Q: The target is a bacterial HMA domain-containing protein, with this sequence: MLDEFRLRADSLEFRGGWYNAAMTLVEVTYELQSPLTEQQLRHLGEFANTYGLRRFRIDESKKQLSFEYDASRLRETQVAHALGQARIAVARKVN

The starting binder is an antibody Fv: VH: EVKLDETGGGLVQPGRPMKLSCVASGFDLENKSMNWVRQSPEKGLEWVAQILSEYLNYETYYSDSVKGRFTISRDDSKSSVYLQMNNLRAEDMGIYYCTSSSYKFSYWGQGTLVTVSA VL: DVVMTQTPLSLPVSLGDQASISCRSSQSVEDDFGDTYLHWYLQKPGQSPKLLIYKVSKRYSGVPDRFSGSGSGTDFTLKISRVEAEDLGVYFCSQDVEKPYTFGGGTKLEIK

Folding the sequences together gives this model.
Amino acid sequence: MLDEFRLRADSLEFRGGWYNAAMTLVEVTYELQSPLTEQQLRHLGEFANTYGLRRFRIDESKKQLSFEYDASRLRETQVAHALGQARIAVARKVN
Amino acid sequence: EVKLDETGGGLVQPGRPMKLSCVASGFDLENKSMNWVRQSPEKGLEWVAQILSEYLNYETYYSDSVKGRFTISRDDSKSSVYLQMNNLRAEDMGIYYCTSSSYKFSYWGQGTLVTVSA
Amino acid sequence: DVVMTQTPLSLPVSLGDQASISCRSSQSVEDDFGDTYLHWYLQKPGQSPKLLIYKVSKRYSGVPDRFSGSGSGTDFTLKISRVEAEDLGVYFCSQDVEKPYTFGGGTKLEIK
């Protein structure tokens, strides 16, 4: 992820690791197709630790999941893909 | 250095309450589910209660043996987890450990002894 | 509840021996994602339990490679290829796939 960005940017003004030391935190909210199960919550916790996702909030009444991630390390499509691997069915991004 | 430090144990009469505290240092509780686990010679290790992190809405879970009598809580601003134990019974006696159960970050405190004596 | 049964209760060894500890669960400890939540802990005298192996076979940080875990279904094994003095103590298996989370009764690894 960061290594791929660094390699692609080698001919640009970005010289890899130095820009990757700076965080670009974005907050997202997703509407879920169904409430999360206990097993999904556990796997979400594993995902959070692996990718450095922060400040999770789950609103079960609205079926919404909110969190922060570092956009300098992850693309939104990679975040959505990782949620899909945890079997978290996203209906739409709310923001 | 990561440390979990349990306090509040001691001698208590049956039917009386006691509150345990656990203070974390060297790591951030914010993203961790926290548990109490107790150990006695007769029953070995027993999971007692769990409280999830803020981003999982602080949901709580209890073993059947303590449900309705014990309450787990946390205060992330004080890096602390608590176990309020009401109506204590002889079978509640043991060493109580505060633990974090994260996939790659497993920490246990040194425990605090709870003795229940008539 | 998931009952965790360990054998043997006591395992006397000489230093340098291989040791093998069995854990049997009363039902599957595999979650809907296919991950098996079977873990091993070591409790040395006077200390709290410390994680050795998580999810059957994954070594926790700092655990030497002489420790290995294996198994599937309801039958699991912890092996120590060459026992050292620092390995002595009580070993517990545990599951945390289904509440209440449960532990085995323990296996004491001790010198012959």

Where is the site?

A: It covers the target's helical residues Glu38 to His43, Glu46, Gln85 and Ala86, strand residue Ile58, and loop residues Pro35 to Thr37, Glu60 and Arg87. Binder residues are marked HC (heavy chain) or LC (light chain), numbered sequentially along each, and unmarked residues are the target's. All structures and outcomes here are model predictions, and experiments might show otherwise. Each round is compared with the reference, the best design so far. The starting design has no reliable pose, so its contacts are unknown.

Q: Round 1 changes LC phenylalanine 33 to asparagine and LC tyrosine 37 to glutamine, both in CDR-L1. In the model, does the complex tighten or loosen?

A: It loosens, and the reference stays. Replacing two aromatic rings with amides still gives no dependable pose, so contacts cannot explain the result.

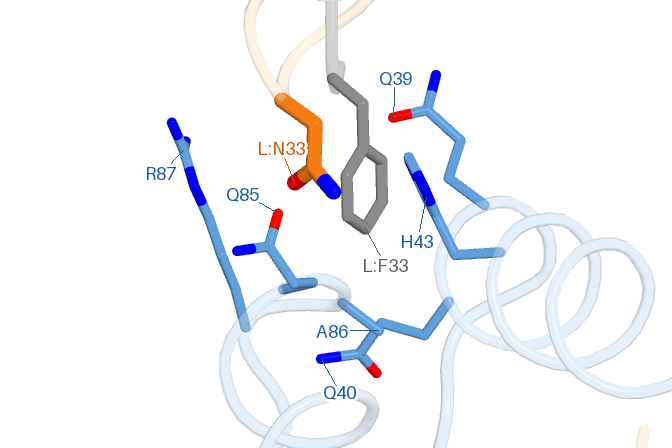
LC phenylalanine 33 to asparagine near target Gln39, His43 and Arg87, with the old side chain gray, the new one orange and target residues blue. These views use one predicted model apiece and draw its polar contacts as dashes; the text counts only contacts that most of the models share.

Q: Round 2 changes HC tyrosine 103 to aspartate, LC aspartate 31 to tyrosine and LC tyrosine 37 to glutamine. Is the predicted grip weaker or stronger?

A: Weaker, so these are dropped. The binder's placement remains uncertain, and no one change can be blamed.

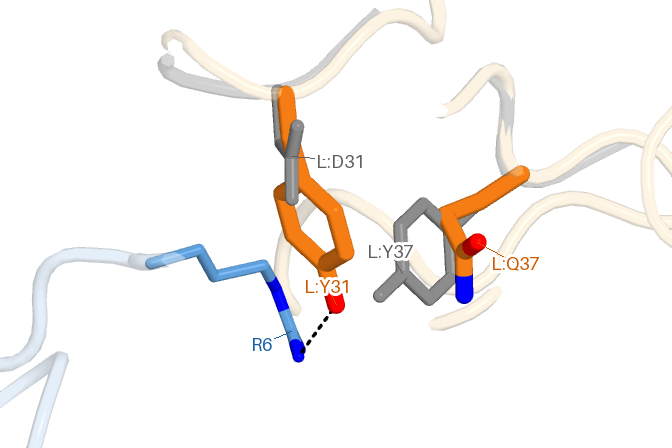
LC aspartate 31 to tyrosine and LC tyrosine 37 to glutamine with target Arg6, the old binder laid onto the new pose.

Q: Round 3 changes LC aspartate 96 to phenylalanine and LC valine 97 to threonine, in CDR-L3. Is this variant a weaker or stronger partner?

A: Apparently neither: predicted binding is about the same, and the reference stays. Both new residues hydrogen-bond to Arg42 through their backbones, which says little in favor of either side chain.

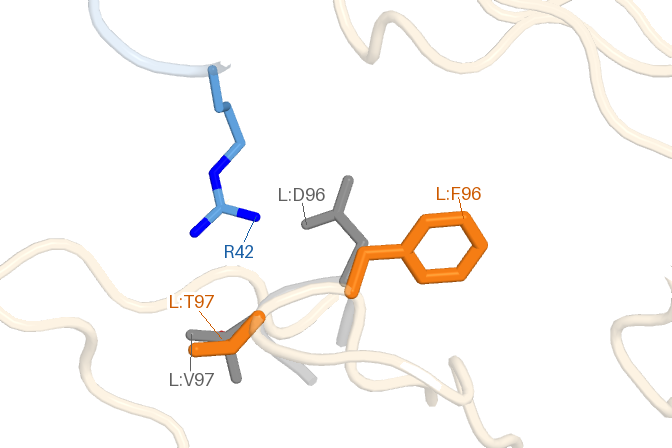
LC aspartate 96 to phenylalanine and LC valine 97 to threonine beside target Arg42.

Q: Round 4 changes LC phenylalanine 33 to leucine and LC aspartate 35 to serine. Does the modelled complex tighten or loosen?

A: It tightens, and this becomes the reference. There is now a credible pose, with LC Leu33 nestled against Gln39, Gln40, His43, Ala86 and Arg87, and LC Ser35 grazing His43. Leucine may fit among these side chains better than a rigid ring, though removing the aspartate's charge could also contribute.

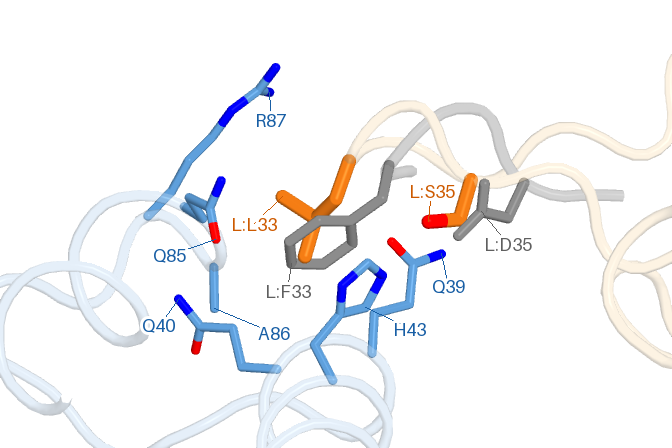
LC phenylalanine 33 to leucine and LC aspartate 35 to serine near target Gln39, Gln40, His43, Ala86 and Arg87.

Q: Round 5 changes only that LC leucine 33 to asparagine. What happens to the predicted grip?

A: It weakens greatly, so leucine stays. The binder no longer has a well-defined position. Asparagine is similar in size but polar, which suggests that this patch rewards a nonpolar surface against Ala86 and the carbon stems of its neighbors.

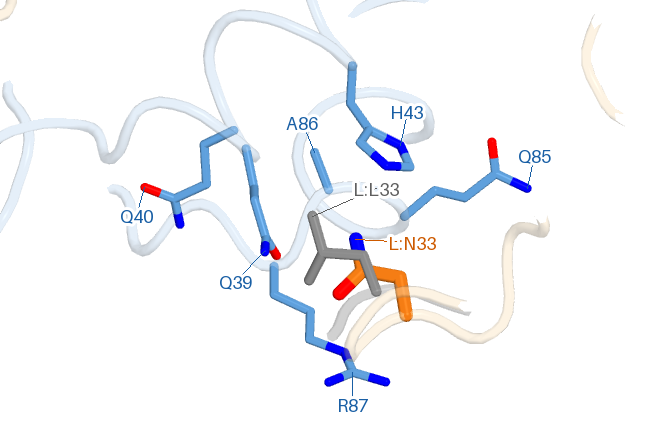
LC leucine 33 to asparagine near target His43, Ala86 and Arg87, the variant laid onto the earlier pose.

Q: Round 6 changes HC serine 102 to glutamine and LC lysine 99 to arginine. The serine has no lasting target contact, and the lysine forms a salt bridge with Glu38. Is this a weaker or stronger partner?

A: Stronger, the model suggests, and it becomes the reference. LC Arg99 keeps the bridge and HC Gln102 brushes Gly45, while HC Lys104 loses contact with Asn49. Arginine's broad charged group may hold the carboxylate better, but the contacts do not clearly explain the gain.

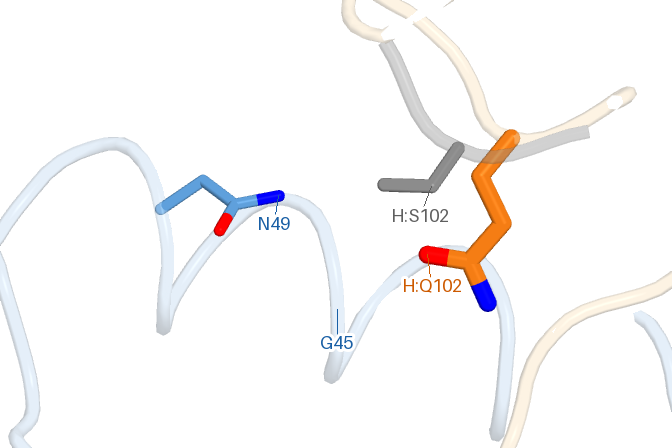
HC serine 102 to glutamine near target Gly45 and Asn49.

Q: Round 7 changes HC asparagine 31 to arginine and HC phenylalanine 105 to proline. The asparagine skims the target's Phe56, and the phenylalanine makes no consistent target contact. Is the computed complex tighter or looser?

A: Much looser, and the reference stands. Neither new residue settles on the target, the pose shifts, and LC Tyr37 stops packing against Glu46. Proline may distort CDR-H3, although its effect cannot be separated from the arginine's.

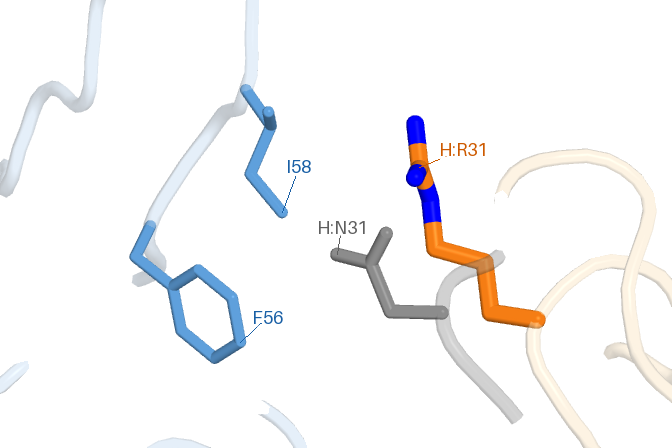
HC asparagine 31 to arginine near target Phe56 and Ile58.

Q: Round 8 changes LC aspartate 32 to tyrosine, LC tyrosine 37 to asparagine and LC tyrosine 101 to glutamate. LC Asp32 rests on Gln39 and makes backbone hydrogen bonds to Gln39 and Arg87. LC Tyr37 lies against Arg42 and Glu46 and hydrogen-bonds to His43 and Glu46. LC Tyr101 just reaches Glu38. Does the predicted grip weaken or strengthen?

A: It weakens sharply, with no trustworthy pose, and nothing is kept. Asparagine is probably too short to do the work of LC Tyr37, and the new glutamate may repel Glu38. Any of the three could be responsible.

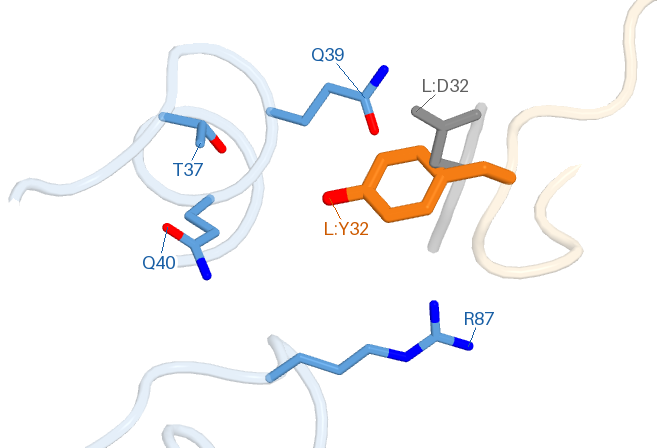
LC aspartate 32 to tyrosine near target Gln39 and Arg87, the variant laid onto the earlier pose.

Q: Round 9 changes HC serine 33 to tyrosine, HC glutamate 54 to arginine and HC leucine 56 to phenylalanine. Of the old residues, only the leucine holds steady contact, with Glu38 and Leu41. Is this a weaker or stronger partner?

A: Stronger in the prediction, making it the reference. HC Arg54 forms a salt bridge with Glu60, HC Phe56 covers Thr37 as well as Glu38 and Leu41, and HC Tyr33 lightly touches those last two. HC Tyr103 also gains packing against Phe14, Arg42 and Gly45. Complementary charge and broader packing plausibly share the credit.

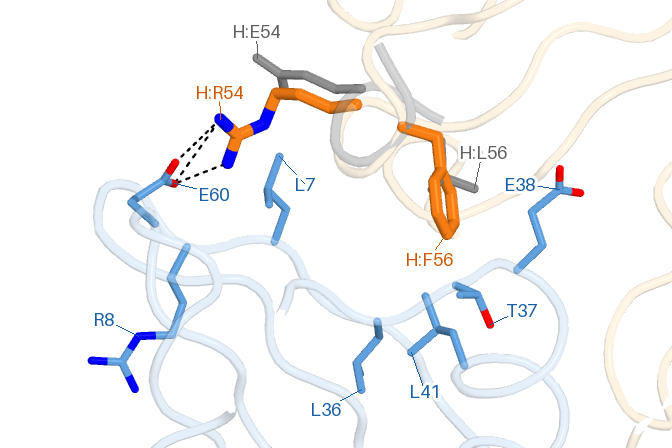
HC leucine 56 to phenylalanine and HC glutamate 54 to arginine near target Thr37, Glu38, Leu41 and Glu60, the old binder laid onto the new pose.

Q: Round 10 changes HC tyrosine 55 to arginine. The tyrosine packs against Leu12, Leu36, Leu41, Ile58 and Lys62, with hydrogen bonds to the Leu36 backbone and, through its own backbone, to Lys62. Does the modelled complex tighten or loosen?

A: It loosens greatly, so tyrosine stays. HC Arg55 keeps the Leu36 hydrogen bond and Leu41 contact and pairs with Glu60, but gives up the other packing. HC Arg54 loses its own Glu60 bridge, HC Leu52 leaves Glu38, and HC Tyr103 leaves Phe14. The bridge has merely moved, apparently at the cost of a ring suited to this largely hydrophobic patch.

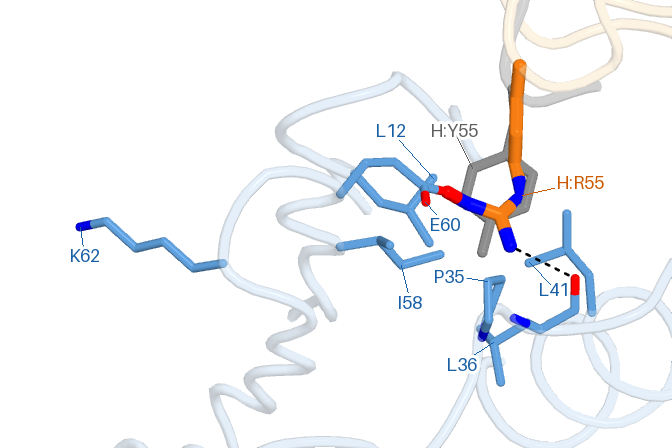
HC tyrosine 55 to arginine among target Leu12, Leu36, Leu41, Ile58 and Glu60.

Q: Round 11 changes HC asparagine 31 to aspartate, HC leucine 52 to proline and LC tyrosine 37 to asparagine. HC Asn31 now grazes Leu7 and Glu13, HC Leu52 leans on Glu38, and LC Tyr37 still holds Arg42, His43 and Glu46. How does the predicted grip respond?

A: It is far weaker, and the reference stays. No convincing pose remains. Losing the tyrosine is again a suspect, but proline could also bend CDR-H2, and aspartate could repel Glu13.

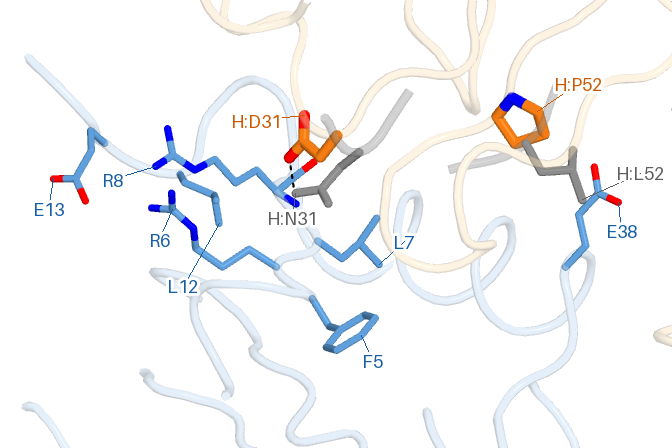
HC asparagine 31 to aspartate and HC leucine 52 to proline with target Leu7, Glu13 and Glu38.

Q: Round 12 changes HC aspartate 28 to glutamate, HC leucine 52 to phenylalanine and LC arginine 99 to lysine. The aspartate brushes Arg6 and Leu7, while the leucine and arginine both engage Glu38. Is this a weaker or stronger partner?

A: Much weaker, by prediction, so it is set aside. HC Glu28 only skims Arg6 and HC Phe52 still meets Glu38, but LC Lys99 makes no bridge. HC Tyr55 loses its Leu36 hydrogen bond and LC Asp32 lets go of Gln39, despite new contacts from HC Asn31, HC Tyr33 and HC Tyr103. Lysine did bridge to Glu38 earlier, so the bulkier ring may be disturbing the fit.

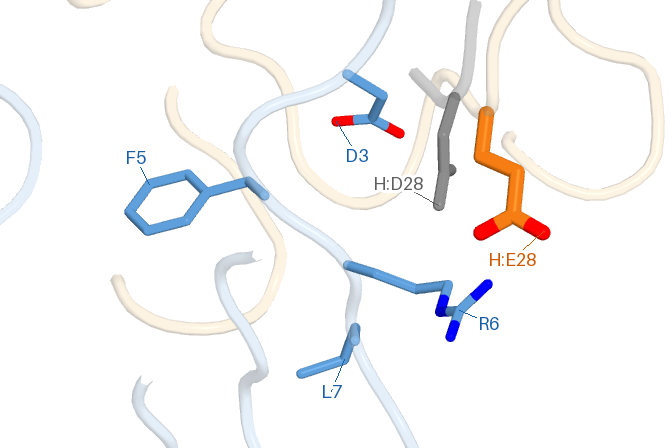
HC aspartate 28 to glutamate near target Arg6 and Leu7.

Q: Round 13 changes HC leucine 52 to alanine, HC phenylalanine 56 to aspartate and LC tyrosine 37 to asparagine. These remove side chains lying on Glu38, on Thr37, Glu38 and Leu41, and on Arg42, His43 and Glu46, respectively. In the model, is the complex tighter or looser?

A: Far looser, with no settled pose, and the reference is unchanged. All three shrink contacting side chains, and the aspartate would put negative charge beside Glu38. The harm is probably shared.

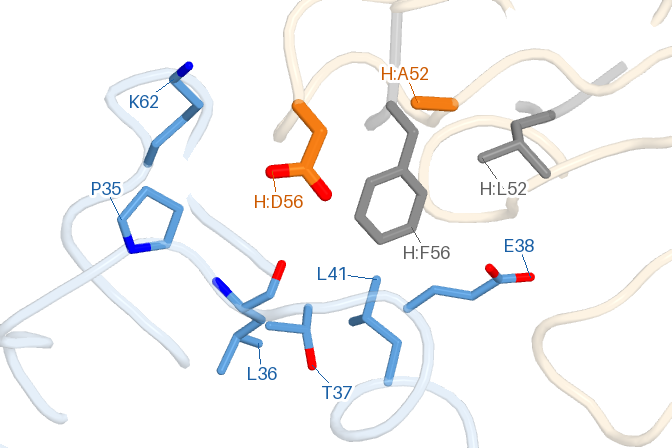
HC phenylalanine 56 to aspartate and HC leucine 52 to alanine near target Thr37, Glu38 and Leu41.

Q: Round 14 changes HC serine 53 to isoleucine. The serine has no stable contact with the target. Does the predicted grip weaken or strengthen?

A: It strengthens, and this becomes the reference. HC Ile53 only grazes Leu41. HC Tyr55 trades its Lys62 contacts for packing on Glu60, and HC Tyr103 leaves Arg42. Isoleucine may extend the nonpolar surface or steady the loop, but so light a contact does not fully explain the gain.

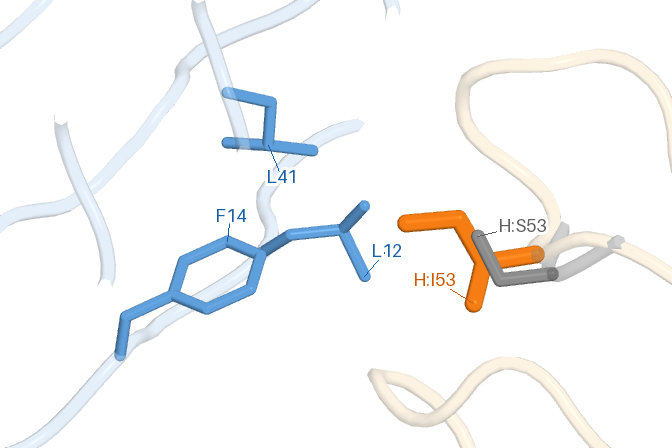
HC serine 53 to isoleucine near target Leu12, Phe14 and Leu41.

Q: Round 15 changes HC tyrosine 33 to glutamate and LC leucine 33 to lysine. The tyrosine lightly touches Glu38 and Leu41, and the leucine sits against Gln39, Gln40, His43, Ala86 and Arg87. Is this a weaker or stronger partner?

A: Far weaker, the model indicates, so neither is kept. HC Glu33 brings like charge close to Glu38. LC Lys33 retains His43, Ala86 and Arg87 but loses both glutamines, and LC Asp32 also releases Gln39. Repulsion and poorer packing may both contribute.

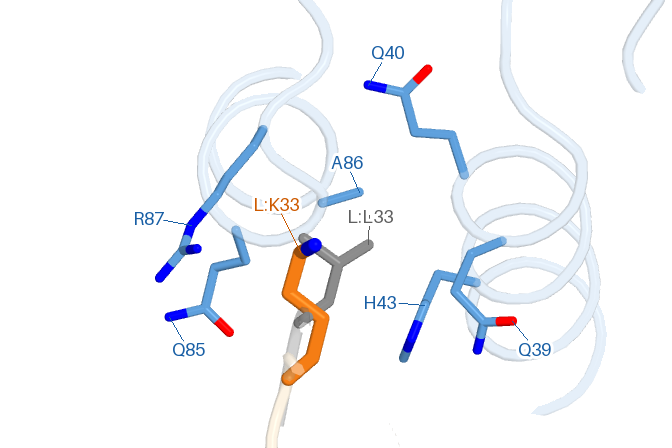
LC leucine 33 to lysine near target Gln39, Gln40, His43, Ala86 and Arg87.

Q: Which design is best overall?

A: The one from round 14, which has a confident modelled interface and is predicted to bind far better than the start. It carries HC Tyr33, Ile53, Arg54, Phe56 and Gln102, and LC Leu33, Ser35 and Arg99.

Its sequence is: VH: EVKLDETGGGLVQPGRPMKLSCVASGFDLENKYMNWVRQSPEKGLEWVAQILIRYFNYETYYSDSVKGRFTISRDDSKSSVYLQMNNLRAEDMGIYYCTSSQYKFSYWGQGTLVTVSA VL: DVVMTQTPLSLPVSLGDQASISCRSSQSVEDDLGSTYLHWYLQKPGQSPKLLIYKVSKRYSGVPDRFSGSGSGTDFTLKISRVEAEDLGVYFCSQDVERPYTFGGGTKLEIK

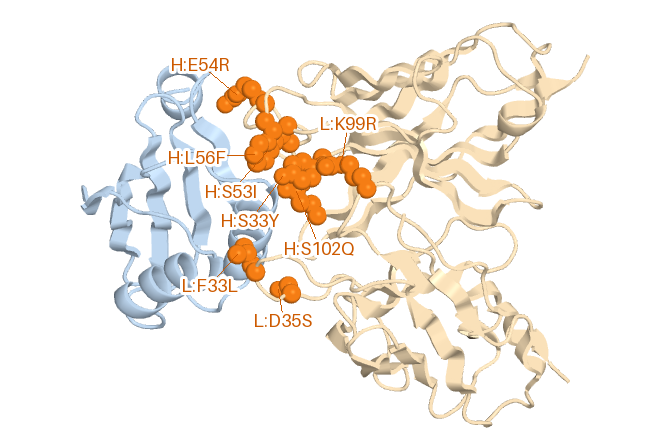
The whole final complex, with the target pale blue, the binder pale orange and side chains that differ from the start as orange spheres.

Q: What does this target want from a binder?

A: The predictions favor nonpolar packing flanked by complementary charges. The clearest preferences, each supported by a single change, are leucine at LC 33 against His43, Ala86 and Arg87, tyrosine at HC 55 against Leu36 and Ile58, and isoleucine at HC 53 near Leu41. HC Leu52 and HC Phe56 add packing around Glu38, while HC Tyr103 and LC Tyr37 cover Glu46, the latter also hydrogen-bonding to it and His43.

Positive side chains meet the target's glutamates: LC Arg99 with Glu38, HC Arg54 with Glu60 and LC Lys55 with Glu46. LC Asp96 pairs with Arg42, LC Asp31 hydrogen-bonds to His43, and the LC Asp32 backbone holds Gln39 and Arg87.

The predictions argue against a polar residue at LC 33 and against trading the HC Tyr55 ring for a charge. More tentatively, since these changes came in groups, they disfavor acidic residues near Glu38, prolines at HC 52 or HC 105, and short amides in place of LC Tyr37.